Side-chain swaps in a minibinder against a Spirochaetota phosphoesterase

The starting design was a helical minibinder of 93 residues, modelled with its first, second and fourth helices against a calcineurin-like phosphoesterase domain-containing protein from Spirochaetota. Every structure and every verdict on binding here came from computation, not measurement.

Target sequence: MKILCVSDQIDPLVYSSAAKDHFKDIDLVLCAGDLPMEYVDYIVSVLNKPTYFVFGNHNLEEFPYYHGKRDTSFIAPAAGDLTHAHGAVYAGFKVLRENKLLIAGTSGSIRYNNGECQYTDRQMFFSLLKMIPRLLYNKLRYGRYVDIFLTHSPPLGIHDKEDRCHRGFACFLWFLRKFKPAYMVHGHIHLYDLQEKRVTQWNATTVINAYSHYVIEFGGE

Starting design: SRRRRRRIQRLQRRIRRIKFRAYQLQERWARRKGSENGDPFENYREFWKMLLGLPTPSSARRYLSDADYREFIRLRRRVFRLARRLNRAQRRQ

Folding the sequences together gives this model.
């Protein structure tokens, strides 16, 4: 299985007239945030493959649609509104299954100002705890908790940076230890230098920075 | 709920298939319009605005065959219907 991962930057190989041919063997697309939804829409339209996305800390125009208040009336878009009909599935704070692949996702970055889709490590940790019943269901039903953990931010100390905005989440290390996904796919950290790590093996998990694009061969080693 | 999540996934899958069909029409439309070697993102945006109904569909009728234009109208009708169902399913979360 080949998985196209994209994040943060519009990639010129992906957003091109040649994308259909170049990525014809892709089975699944994962979007790790900070992408315009028009770009996600384009990928869906060109490749016609299952596509899952999370939000980062930018390009948040559609974030309220997915995170409206659950205990109050959410004002639905007008009938026939196509704004959110991208053909992609929101994976933030959800546990999902696509073609036997088990996906768990989170949106957002560590809090560095008062912006939306930013969380303290403690807030993110409680969001992960709320996912536990569905992860336990996966273990009981399919024999494993999760295959891919899709996030925007990296784990603390893996592919992150020291500054406030790009510091990783400590609770993601706990998640990887506890639930042992084969892959974690994140973005947020821009790769400008050939010396910067994109792929790190951490215990049972391969952690991948999907900045611009990256292709995983799942089950291929 | 689990049932609602599955319904949203199924609706998005159906919408994805329509968008792919419309993209194939967009490729033929761009060739007939003479813009296939131009900016591919402008072709994509212009065609999708027509599918959304935001500019008039006169360019679609002008640069699509009769068969392709009938398919465009059918795809447009279907995506509006599915979008309405998607928005309702999302509201009930």

Helix 1 supplied the longest stretch of contact. Its Arg16 lay against the target's Val44, Asn48, Lys49, Pro50 and Gly87, while its Lys19 paired with the target's Asp41. Helix 2 faced the target's Tyr15, Glu38 and Tyr42, and helix 4 reached the target's Tyr65 and Leu82. Each round made swaps in the binder and was compared with the current lead, initially this design.

Under R5E, F20H, Y23F and N87D, predicted affinity for the target held steady. Glu5 traded a position near the like-charged target Arg134 for a salt bridge to target Lys94, but lost touch with target Leu96. His20 gave up target Val46 for a hydrogen bond to the Ser45 backbone. Phe23 packed as tyrosine had, and Asp87 kept only the bond to target Tyr65. Gains and losses may have cancelled, and the lead stayed.

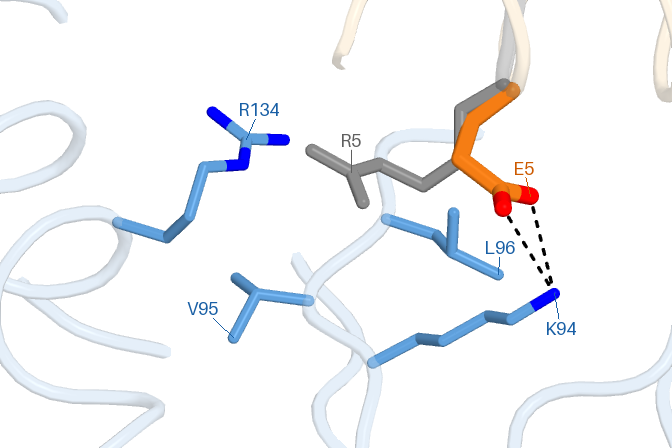
R5E beside target Lys94, Leu96 and Arg134, with the old side chain gray, the new one orange and target residues blue. Only one of the repeated predictions is pictured each time, with dashes for its possible hydrogen bonds; a bond that most other predictions lack is treated as absent in the text.

The variant with R16K and V79Y was predicted to be less able to bind the target. Lys16 kept the charge and the hydrogen bond to target Asn48 but no longer reached Pro50. On helix 4, Tyr79 gained a bond to the backbone of target Ala85, while binder Lys19 lost its own. Either the missing guanidinium or the competing tyrosine could have been responsible, and neither swap was kept.

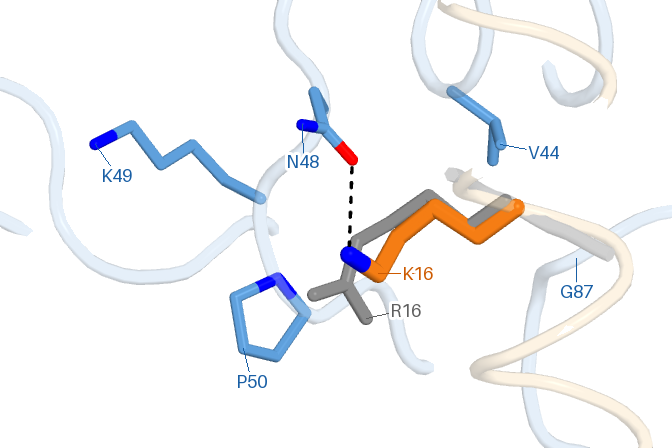
R16K beside target Val44, Asn48, Lys49, Pro50 and Gly87.

When it came to R2K and I15L, modelled binding got worse. Arg2 had packed and hydrogen-bonded against target Tyr137, which lysine only grazed. Leu15 kept target Ala85 but lost Gly87, perhaps because its branch sits farther from the backbone than isoleucine's. Both conservative swaps thinned the contacts of helix 1, and both were dropped.

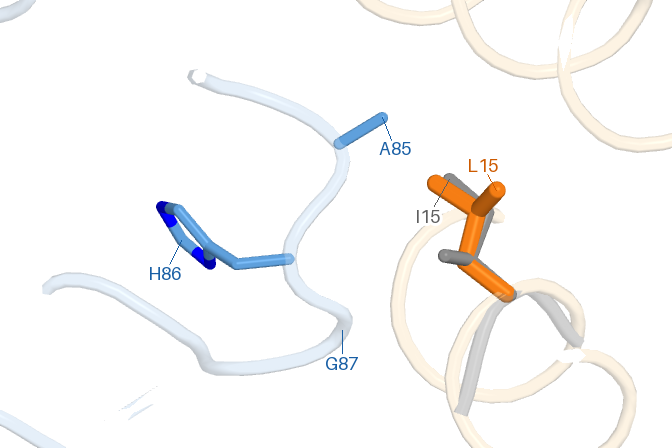
I15L beside target Ala85, His86 and Gly87.

Under R16V and F41H, computed affinity fell sharply. The short Val16 lost target Lys49 and Pro50 and could not hydrogen-bond to Asn48, and nearby binder Gln12 also loosened its hold. His41 stayed against target Tyr15 and added a bond to its backbone, which made position 16 the likelier culprit. The pair was discarded.

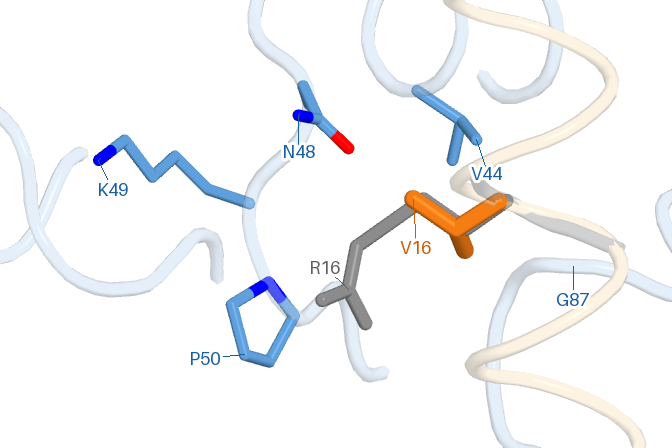
R16V beside target Val44, Asn48, Lys49, Pro50 and Gly87.

R5E with F41R was expected to leave the binder better able to bind. This time Glu5 formed salt bridges to both Lys94 and Arg134 of the target and kept Leu96, putting an acid where a base had faced a positive patch. Arg41 lay against target Tyr15, as phenylalanine had, and binder Pro40 gained target Ser16. Since R5E had also appeared in a neutral round, it could not take sole credit. This variant became the current lead.

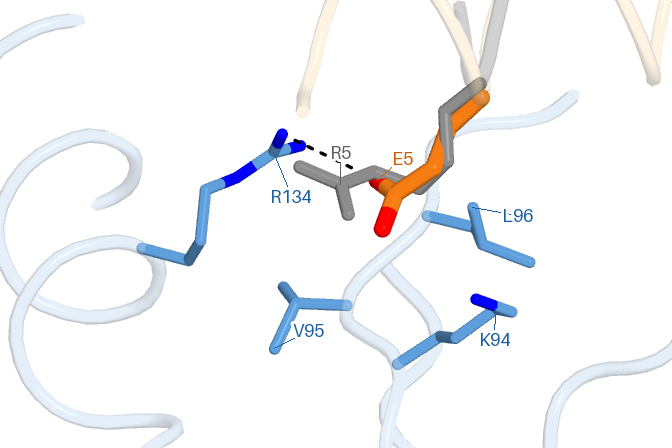
R5E beside target Lys94, Val95, Leu96 and Arg134.

With W48Y and F80S, predicted binding stayed where it was. Trp48 had made no consistent contact, and tyrosine only brushed target Asp41. Ser80 gave up most of the packing on target Leu82, suggesting that this hydrophobic contact contributed little. Neither swap was adopted.

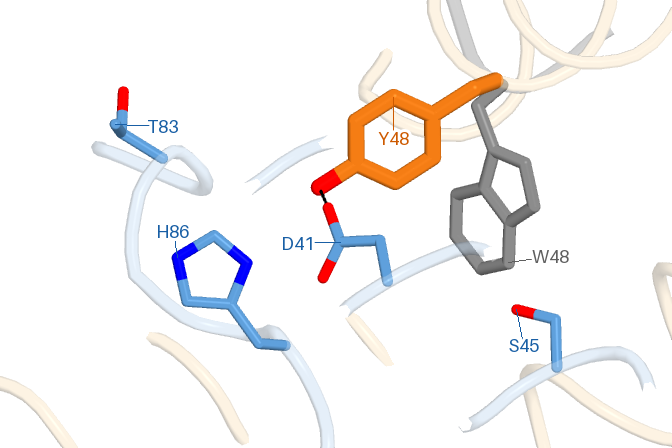
W48Y near target Asp41, Ser45, Thr83 and His86.

Under Q12S and N87D, modelled affinity was about unchanged. Gln12 had hydrogen-bonded to the target backbone at His84, Gly87 and Ala88, whereas the shorter serine merely touched Gly87. Asp87 kept its bond to target Tyr65, and binder Gln90 gained one. New contacts on helix 4 may have compensated, or the bonds of Gln12 may have been worth less than they looked. The lead stood.

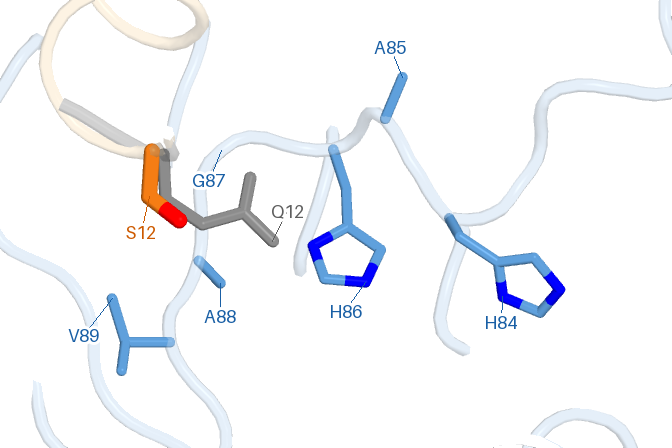
Q12S beside the target loop from His84 to Val89.

The combination of R13A, I15P, R16Q and Y44F was predicted to be far less able to bind. No reliable placement emerged, so the new contacts could not be read. Proline lacks the backbone NH that a helix needs and may have distorted helix 1 just as the neighboring Arg16 was removed. Blame could not be apportioned, and the variant was set aside.

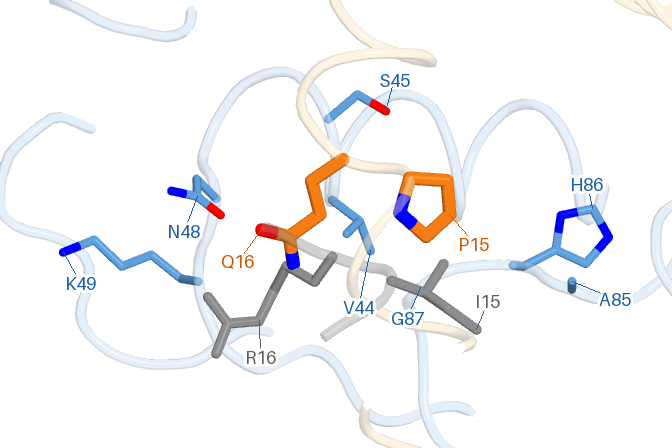
R16Q and I15P with target Val44, Asn48, Lys49, Ala85 and Gly87.

As for E5L, K19A, F20E and R91Q, computed binding got much worse. Leu5 retained target Leu96 but forfeited its salt bridges, and Ala19 lost both the pairing with target Asp41 and the bond to the Ala85 backbone. Glu20 gained a bond to target Asn48, while Gln91 hardly met the target. Removing charge pairs at two sites on helix 1 was a plausible cause. None of these swaps went forward.

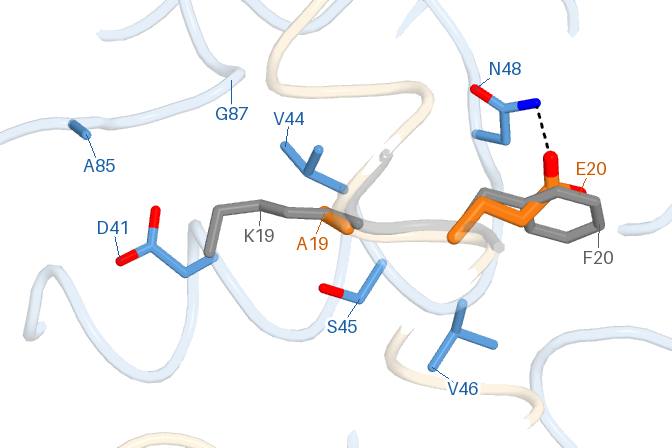
K19A and F20E beside target Asp41, Ser45, Asn48 and Ala85.

Under R2F, Y44F, W48R and Q90Y, predicted affinity went up. Phe2 packed on target Arg134 without arginine's like charge. Phe44 surrendered the hydrogen bonds of tyrosine but lay across target Glu38, Asp41, Tyr42 and Ser45, and Arg48 added a salt bridge to Asp41 from a previously idle position. Binder Tyr90 set a ring against target Tyr65 and Tyr66. Better charge matching and aromatic packing may both have helped, and all four swaps entered the current lead together.

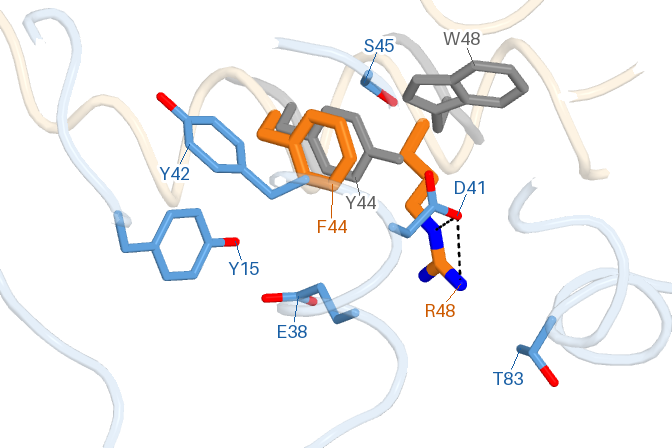
Y44F and W48R beside target Glu38, Asp41, Tyr42 and Ser45.

Q12S with F20H was expected to leave the binder about as able to bind as before. Ser12 again lost the bonds to the target's loop backbone, and His20 again exchanged target Val46 for the Ser45 backbone. This second neutral result for serine suggested that Gln12 was dispensable despite its close fit. The lead was retained.

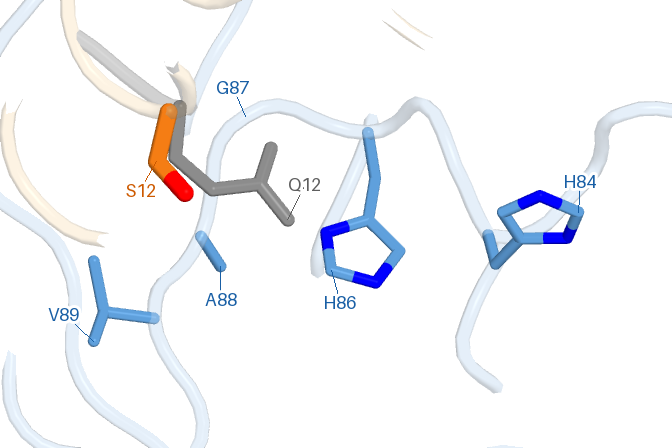
Q12S beside target His84, Gly87, Ala88 and Val89.

When it came to R16D, R45Y, G53L and L54W, modelled binding became far worse. Asp16 bonded to the backbone of target Ala88 but abandoned Asn48, Lys49 and Pro50. Tyr45 still touched target Glu38 but could form no salt bridge, and the bulkier residues at binder loop positions 53 and 54 scarcely reached the target. The two lost arginines offered the readiest explanation, and the variant was dropped.

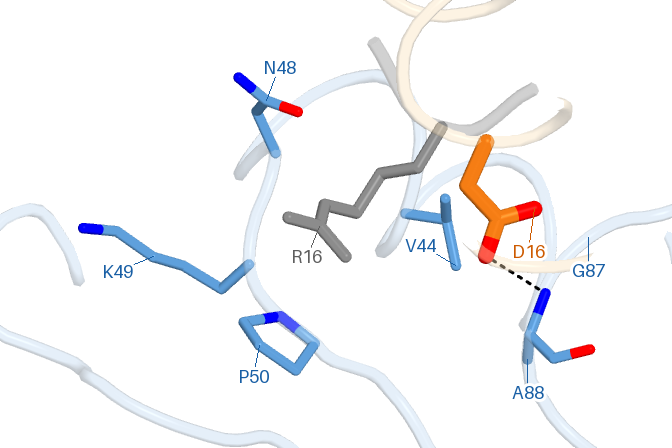
R16D near target Val44, Asn48, Pro50, Gly87 and Ala88.

Under R16E and R48Q, computed affinity dropped steeply. Glu16 retained only target Gly87, and Gln48 no longer engaged target Asp41. Although target Lys49 was nearby, an acid at position 16 found no salt bridge, which suggested that the site called for arginine's reach and hydrogen bonding. Both swaps were rejected.

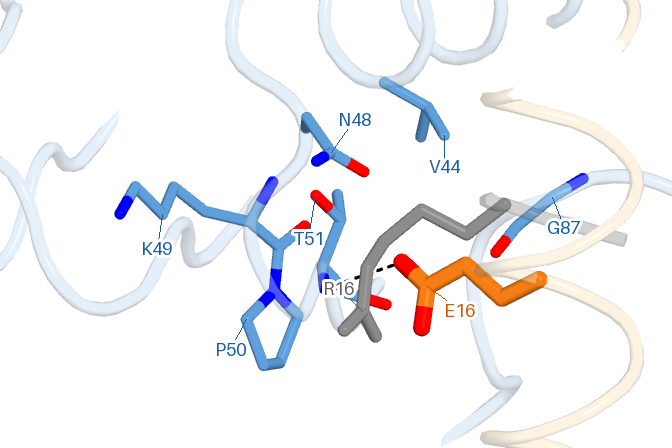
R16E near target Val44, Asn48, Lys49, Pro50 and Gly87.

The variant with F20H and G38L was predicted to be just as able to bind. Binder loop position 38 stayed clear of the target, making this a fairly clean test of His20. Its bond to the backbone of target Ser45 apparently made an even trade for the packing on Val46. The lead did not change.

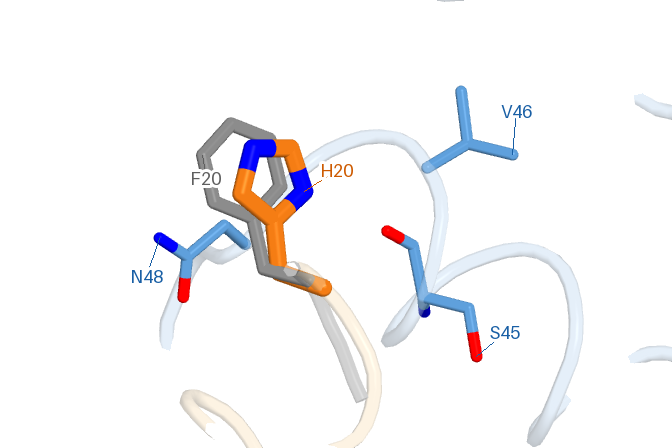
F20H beside target Ser45, Val46 and Asn48.

With F2Y, Q9V, R48H and L54M, expected binding stayed roughly level. Tyr2 still lay on target Arg134. Val9 kept target Val89 but lost the bonds to Tyr52 and the Arg97 backbone, His48 lost the salt bridge to target Asp41, and Met54 made no lasting contact. The contacts did not explain why these losses cost so little. The swaps were not carried forward.

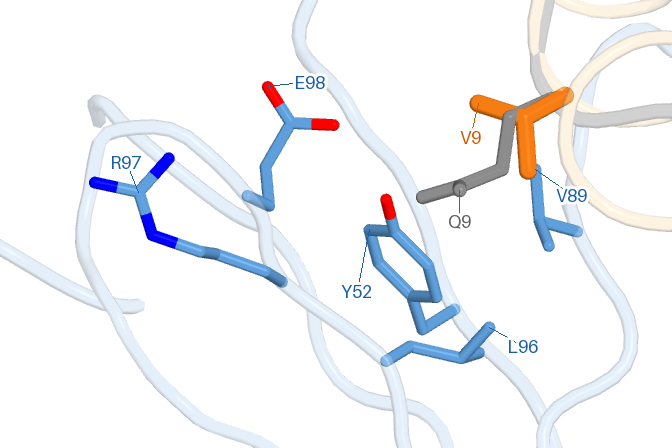
Q9V beside target Tyr52, Val89 and Arg97.

Under E27D and F44I, predicted affinity went down. Asp27, a methylene shorter than glutamate, no longer reached target Lys20. Ile44 touched only target Tyr42, and binder Lys19 lost several contacts as well. Both positions may have needed the larger side chain, though their effects were not separated. The current lead stayed.

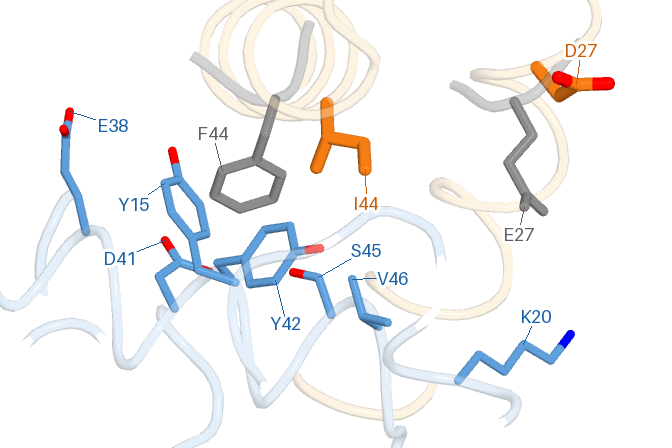
F44I and E27D with target Lys20, Glu38, Asp41, Tyr42 and Ser45.

The best design overall carried R2F, R5E, F41R, Y44F, W48R and Q90Y. It was predicted to bind better than the start, with a confidently modelled interface.

Final design: SFRRERRIQRLQRRIRRIKFRAYQLQERWARRKGSENGDPRENFREFRKMLLGLPTPSSARRYLSDADYREFIRLRRRVFRLARRLNRAYRRQ

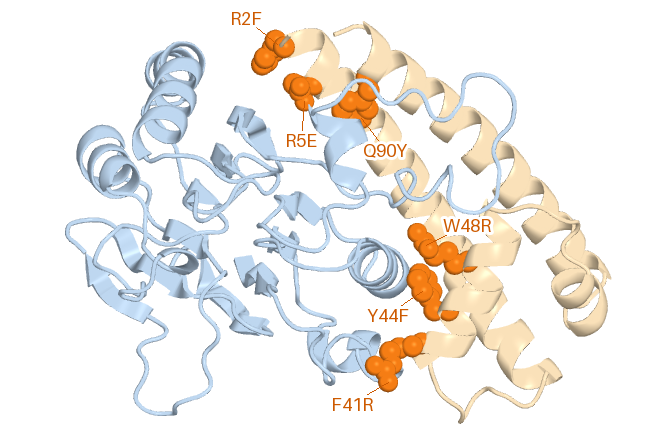
The final complex, with the target pale blue, the binder pale orange and side chains that differ from the start as orange spheres.

For this target, the predictions favored above all an arginine at binder position 16, spanning target Val44, Asn48 to Pro50 and Gly87. Every variant that replaced it fared worse, lysine least so, although each carried other swaps too. They also favored matched charges: binder Glu5 by target Lys94 and Arg134, binder Lys19 and Arg45 against target Asp41 and Glu38, and binder Glu27 long enough to reach target Lys20. Binder Arg48 suited the same acidic patch but appeared replaceable.

The preferred packing came from binder Ile15 against the target's Ala85 and Gly87, and from aromatic rings at binder positions 2, 44 and 90, facing target Arg134, Tyr42 and Tyr65 respectively. Binder positions 9, 12, 80 and 87 tolerated the swaps tried, and position 20 accepted histidine. The predictions argued against short or acidic residues at position 16, proline within helix 1, and stripping the charges or shortening the side chains that reached the target's charged patches.